Engineer: The target is a DUF7768 domain-containing protein from Bacillota.

Target sequence: MPKRKNYRTMVYICSPFLGDEAGNIEKAKYYCRVAVDRGFMPVASHLLYPQFMDDLTEREVAMQMALVLMGKCEEVWVIGKTISAGMAIEIEQAEYWHKRIRYFDEQMKELIDD

Starting minibinder: MSFEDLSKENQIRLKEALDDLFGIEMMFFGPGPGGIKMSKKKFVLFAKRVEENLEEILKEIEQ

Here is the predicted structure of the unmutated complex.
Amino acid sequence: MPKRKNYRTMVYICSPFLGDEAGNIEKAKYYCRVAVDRGFMPVASHLLYPQFMDDLTEREVAMQMALVLMGKCEEVWVIGKTISAGMAIEIEQAEYWHKRIRYFDEQMKELIDD
Amino acid sequence: MSFEDLSKENQIRLKEALDDLFGIEMMFFGPGPGGIKMSKKKFVLFAKRVEENLEEILKEIEQ
Repeated sequence: MPKRKNYRTMVYICSPFLGDEAGNIEKAKYYCRVAVDRGFMPVASHLLYPQFMDDLTEREVAMQMALVLMGKCEEVWVIGKTISAGMAIEIEQAEYWHKRIRYFDEQMKELIDD
Repeated sequence: MSFEDLSKENQIRLKEALDDLFGIEMMFFGPGPGGIKMSKKKFVLFAKRVEENLEEILKEIEQ
């Protein structure tokens, strides 16, 4: 599809949420800020859905909606060394969809093999 | 006992364990379009992490 003049590549932010939610939200905000500064359009479901959905009793529907959002993104950005099982679901689905997956440390430095 | 009676560290541990169990459930039984597959390596990693988290919580509760 042709890209519009103001188009930004949509990137899905895959990072931890459940556990230390306050800390994880602060980190996710930072990751999104960096993505914007680098010219991307970040998509962070874990900054959106917890504002109006219950983290535990609505996890299944929230995950389903997060996967729909990830499906609309061109890239998936996995941040951090610790991969939760929830993040692994997103990574496995992204691999199945042949999405471009990029890995970063928590300072948003891309981790490139070779 | 309520969740709020746990230390903050153990509140975090419990939620991380629940996240790992949810992921295991989704990988075995989830309705994903690609059929997410549980590998032996992933199961061991997540299950051991759940066990470690629950053991730390038990230390607090059993005092």

Analyst: All structures and binding outcomes here are computed predictions, not measurements.

Engineer: The first step is Phe22Trp + Pro33Val. The binder's Phe22, in helix 1, rests against target Arg59, Glu60, Met63 and Ile89, and its loop residue Pro33 meets target Gln93. What happens?

Analyst: Computed binding is about level, so the starting design remains the template, the best so far on which each step builds. Trp22 keeps those partners except Glu60, and Val33 still meets Gln93.

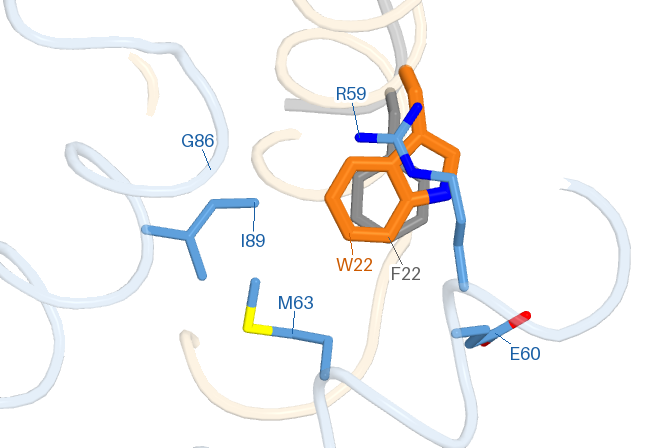
Phe22Trp beside target Arg59, Glu60, Met63 and Ile89, with the old side chain gray, the new one orange and target residues blue. These views use one predicted model apiece and draw its polar contacts as dashes; a bond that most other predictions lack is treated as absent in the text.

Engineer: What about Phe22Trp + Ile36Val + Lys42Tyr? Ile36, in the binder's loop, touches target Ile89 and Glu92, and Lys42, in helix 2, forms a salt bridge with that glutamate.

Analyst: This ranks higher and becomes the template. Tyr42 lies across target Ile83, Ala88 and Glu92, while Trp22 contacts target Arg59 and Ile89, and Val36 only grazes Gln93. Covering nonpolar surface with the tyrosine ring may outweigh the lost salt bridge, but no single mutation can be credited.

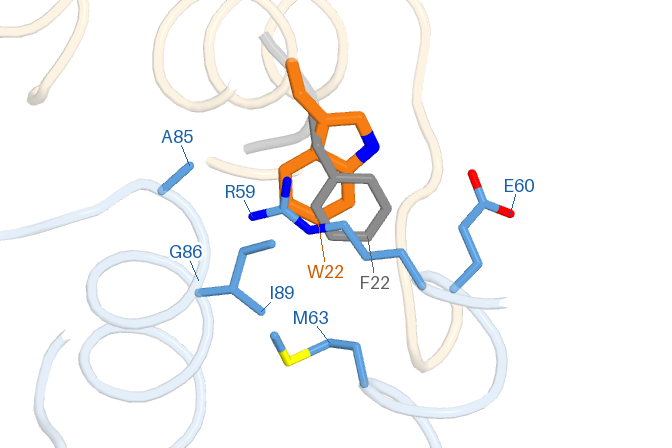
Phe22Trp among target Arg59, Met63, Ala85 and Ile89.

Engineer: And Ser39Pro? This loop serine hydrogen-bonds to target Glu92 through both backbone and side chain.

Analyst: It is expected to help, and it is carried forward. Pro39 sits against Glu92 without those bonds, and binder Pro33 gains target Gln64. Proline restricts the backbone, so it may hold the loop in a suitable shape.

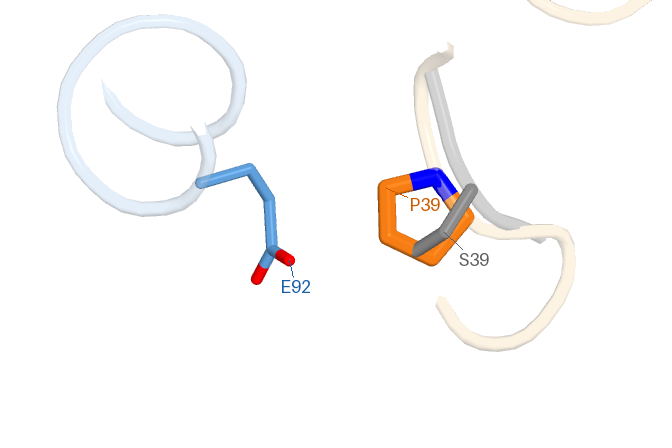
Ser39Pro next to target Glu92.

Engineer: Met38Leu changes a loop residue that leans on target Ile89. How does it fare?

Analyst: It is predicted to be harmless but no improvement, so Met38 stays. Leucine reaches target Ala88 and Glu92 as well as Ile89, while binder Lys41 loses its salt bridge to Glu92. These changes may cancel.

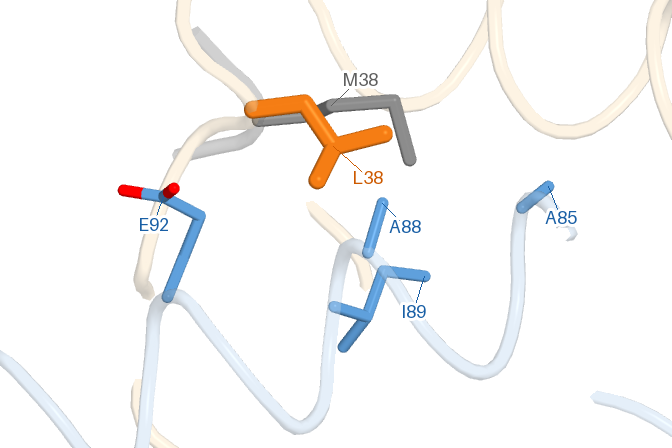
Met38Leu with target Ala85, Ala88, Ile89 and Glu92.

Engineer: Next is Gly34Val + Pro39Lys + Glu55Lys. In the loop, Gly34 brushes target Leu67 and Gln93, and Pro39 touches target Glu92. Glu55, in helix 2, has no consistent partner.

Analyst: The design ranks about the same, and the template stands. Val34 finds target Tyr96, Lys39 forms salt bridges with target Glu92 and Glu95, and Lys55 still lacks a partner. Binder Pro33 and Val36 lose contacts, however, which may offset the gains.

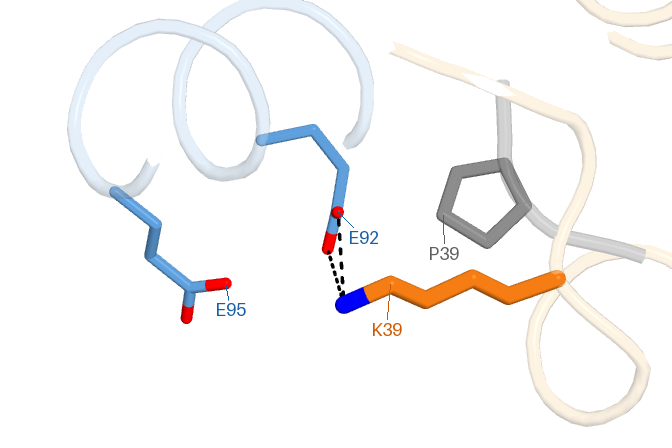
Pro39Lys near target Glu92 and Glu95.

Engineer: What of Lys15Asn + Trp22Tyr + Tyr42His? Lys15, in helix 1, touches target Gly19 and pairs with Glu21. Trp22 contacts target Arg59, Ala85 and Ile89, while Tyr42 touches target Ala88 and hydrogen-bonds to Glu92.

Analyst: Computed binding goes down sharply, and the mutations are dropped. The model cannot place this binder reliably, so its contacts are unknown. Removing a charge pair while shrinking two rings may take away too much at once.

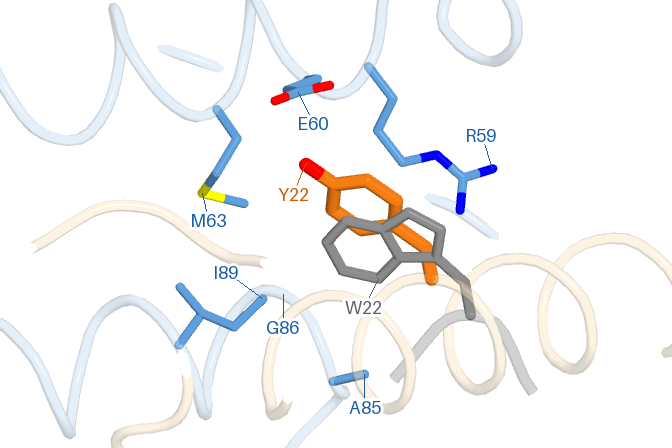
Trp22Tyr with target Arg59, Met63, Ala85 and Ile89.

Engineer: How about Met38Trp + Tyr42Ile + Arg49Tyr? Met38 touches target Ile89, Tyr42 meets target Ala88 and Glu92, and Arg49, in helix 2, hydrogen-bonds to the backbone of target Ile83.

Analyst: By the model, this is far less likely to bind, so the template holds. No dependable arrangement emerges. Crowding at position 38, losing the ring at 42 or losing the arginine's bond could each contribute.

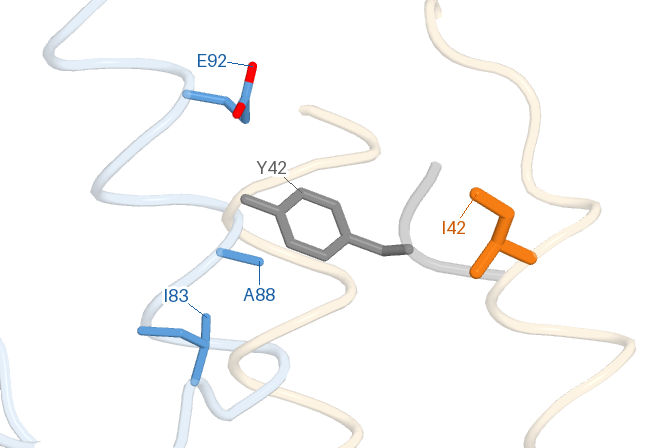
Tyr42Ile, with the variant laid onto the earlier design's pose, beside target Ile83, Ala88 and Glu92.

Engineer: Trp22Pro replaces the ring lying against target Arg59, Ala85 and Ile89. What follows?

Analyst: It is predicted to be very harmful, and tryptophan stays. Pro22 scarcely reaches Arg59, and binder Pro33 and Met38 lose contacts too. Proline offers much less surface and lacks the backbone NH that a helix uses, so it probably also disturbs helix 1.

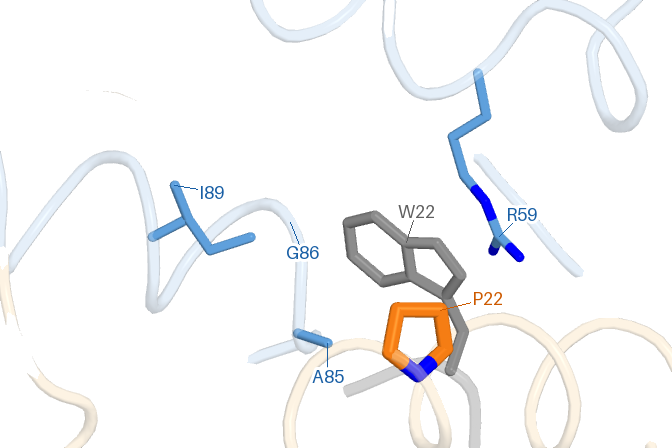
Trp22Pro beside target Arg59, Ala85, Gly86 and Ile89.

Engineer: And Pro33Leu, where the loop proline now rests on target Met63 and Gln64?

Analyst: That ranks lower and is set aside. Leu33 touches target Leu67 instead, and binder Lys41 loses its salt bridge to target Glu92. Proline may help shape this version of the loop, although the earlier step containing Pro33Val shows no net cost.

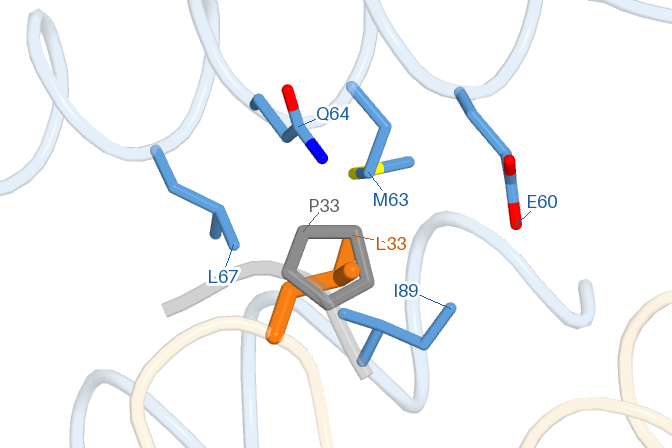
Pro33Leu among target Met63, Gln64 and Leu67.

Engineer: Now Glu16Val + Gly34Ile. Glu16, in helix 1, skims target Leu18 and Gly19, and Gly34 lightly touches target Leu67 and Gln93.

Analyst: Computed binding goes up, and both enter the template. Val16 remains marginal, whereas Ile34 settles against target Glu60 and Met63. Binder Pro33 gains a backbone hydrogen bond to target Gln64, and Val36 gains target Ile89, though binder Asp19 loses some contacts. A better seated loop is a plausible reason, but neither mutation is tested alone.

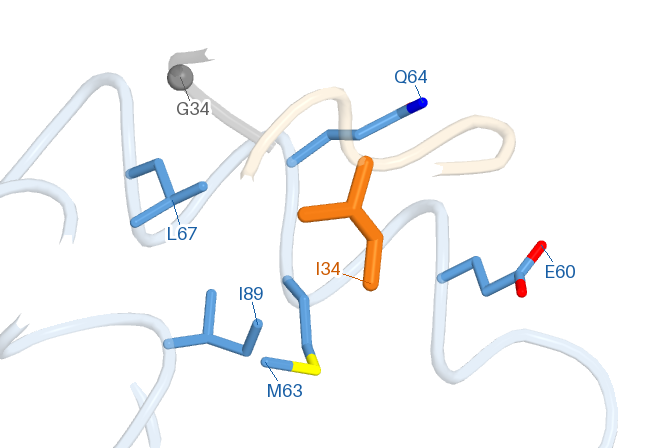
Gly34Ile, with the old binder laid onto the new pose, near target Glu60, Met63, Gln64 and Leu67.

Engineer: What does Gly23Tyr do? This helix 1 glycine just reaches target Ala85.

Analyst: It is expected to hurt badly, so glycine remains. Tyr23 contacts target Ala85, Ala88 and Ile89 and hydrogen-bonds to Glu92, but the binder shifts. Trp22 loses target Ala85, and Pro33 loses target Glu60 and Gln64. The ring probably acts as a wedge, making its own contacts at the expense of the overall fit.

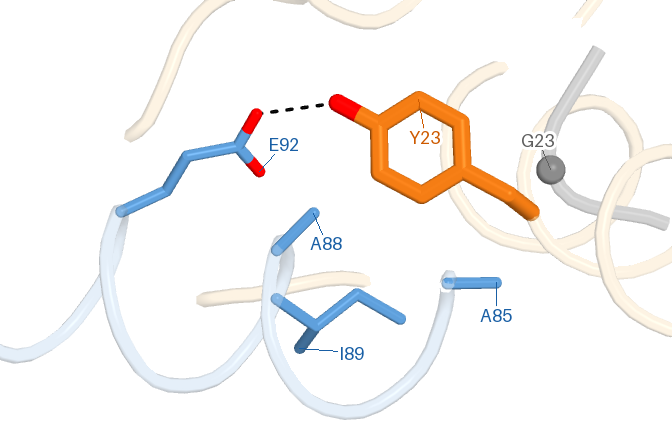
Gly23Tyr with target Ala85, Ala88, Ile89 and Glu92.

Engineer: Consider Lys15Asp + Asp19Thr + Phe46Leu. In helix 1, Lys15 and Asp19 form salt bridges with target Glu21 and Arg59, respectively. Phe46, in helix 2, covers target Ser84 and Ala85.

Analyst: The variant ranks far lower and is not kept. Its placement is too uncertain to read contacts from. Aspartate could repel target Glu21, threonine has no charge to offer Arg59, and leucine covers less surface, but their effects cannot be separated.

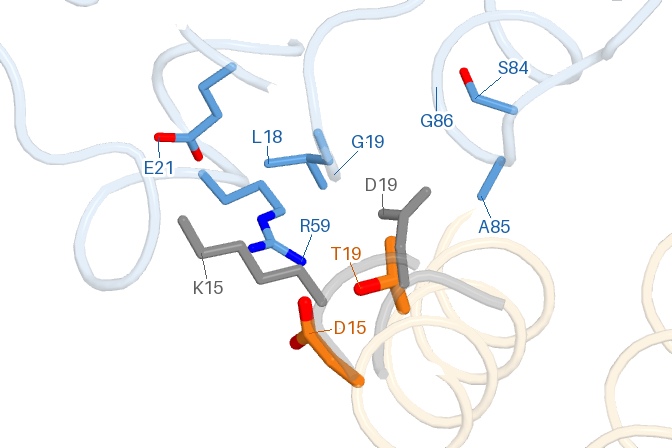
Lys15Asp + Asp19Thr near target Leu18, Gly19, Glu21 and Arg59.

Engineer: And Tyr42Arg + Leu45Lys, both in helix 2? Tyr42 now lies on target Ile83 and Ala88, and Leu45 grazes that isoleucine.

Analyst: Computed binding goes down steeply, leaving the template unchanged. Arg42 keeps Ala88 and forms a salt bridge with target Glu92, Lys45 makes no lasting contact, and the binder moves. The nonpolar patch around target Ile83 may be poorly suited to charged side chains, even with a glutamate nearby.

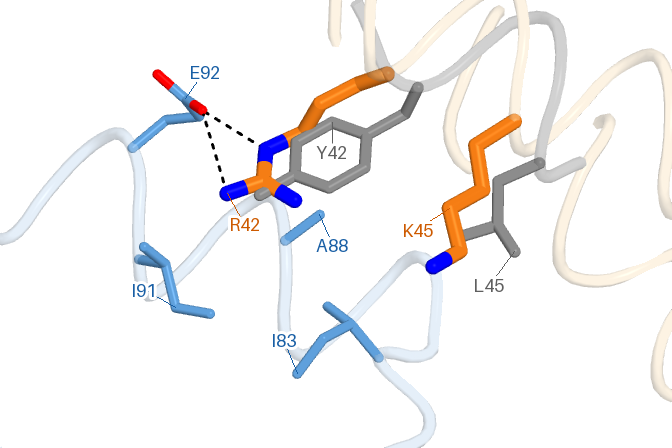
Tyr42Arg + Leu45Lys beside target Ile83, Ala88, Ile91 and Glu92.

Engineer: Arg49Trp changes the residue that hydrogen-bonds to the target backbone at Ile83. What is the prediction?

Analyst: The model makes it much less likely to bind, so Arg49 is retained. There is no trustworthy bound structure. Arginine's long, flexible side chain can deliver a hydrogen bond to a backbone carbonyl, which a bulky indole probably cannot reach in the same way.

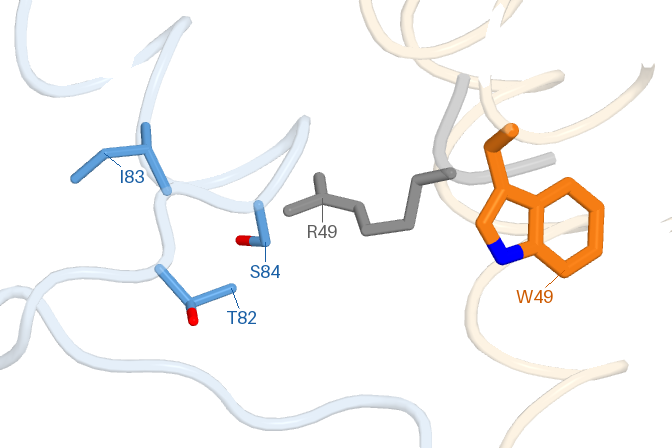
Arg49Trp next to target Thr82, Ile83 and Ser84.

Engineer: What about Phe46Val, at the ring covering target Ser84 and Ala85?

Analyst: It is predicted to be strongly harmful, and Phe46 stays. Val46 has no stable hold on the target, and binder Trp22 and Pro33 lose contacts. Valine is probably too short to span the gap, and it is also less suited to a helix.

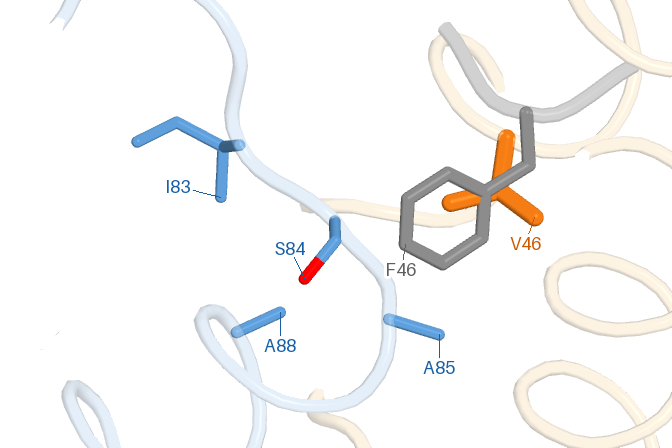
Phe46Val with target Ile83, Ser84, Ala85 and Ala88.

Engineer: Trp22Phe restores the starting residue where tryptophan touches target Arg59, Ala85 and Ile89. How does it compare?

Analyst: It ranks far lower, so the template keeps Trp22. Phe22 recovers its original partners, including target Glu60 and Met63, but binder Pro33 and Ile34 lose Glu60, and the bond to target Gln64 disappears. Phenylalanine may compete with the remodelled loop for that surface. Such dependence on neighbors would fit the first step, where Phe22Trp + Pro33Val makes little difference.

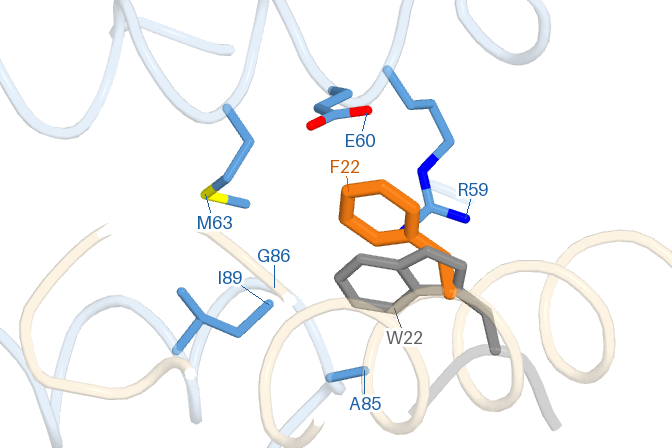
Trp22Phe among target Arg59, Glu60, Met63, Ala85 and Ile89.

Engineer: Which design is best overall?

Analyst: The one carrying Glu16Val + Phe22Trp + Gly34Ile + Ile36Val + Ser39Pro + Lys42Tyr. It ranks far higher than the start, and its interface is predicted with confidence.

Final sequence: MSFEDLSKENQIRLKVALDDLWGIEMMFFGPGPIGVKMPKKYFVLFAKRVEENLEEILKEIEQ

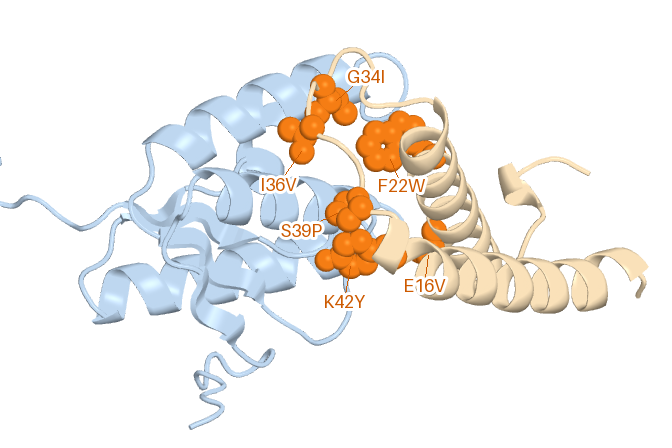
The final complex, with the target pale blue, the binder pale orange and side chains that differ from the start as orange spheres.

Engineer: So what does this target want from a binder?

Analyst: The predictions favor aromatic cover for the target's stretch from Ile83 to Ile89, supplied by binder Trp22, Tyr42 and Phe46, with a small residue, glycine, at 23. They also favor Arg49 bonding to the target backbone. Binder Lys15 and Asp19 complement target Glu21 and Arg59, though the evidence for them, as for Tyr42, comes from combined mutations.

In the binder's loop, they favor prolines at 33 and 39 and nonpolar side chains at 34, 36 and 38, facing the target helices that carry Met63 and Ile89.

They argue against bulk at 23, smaller residues at 22 or 46 in this design, an aromatic at 49, and positive charges at 42 and 45 together. An added contact or salt bridge is not expected to help if it unseats the rest of the interface.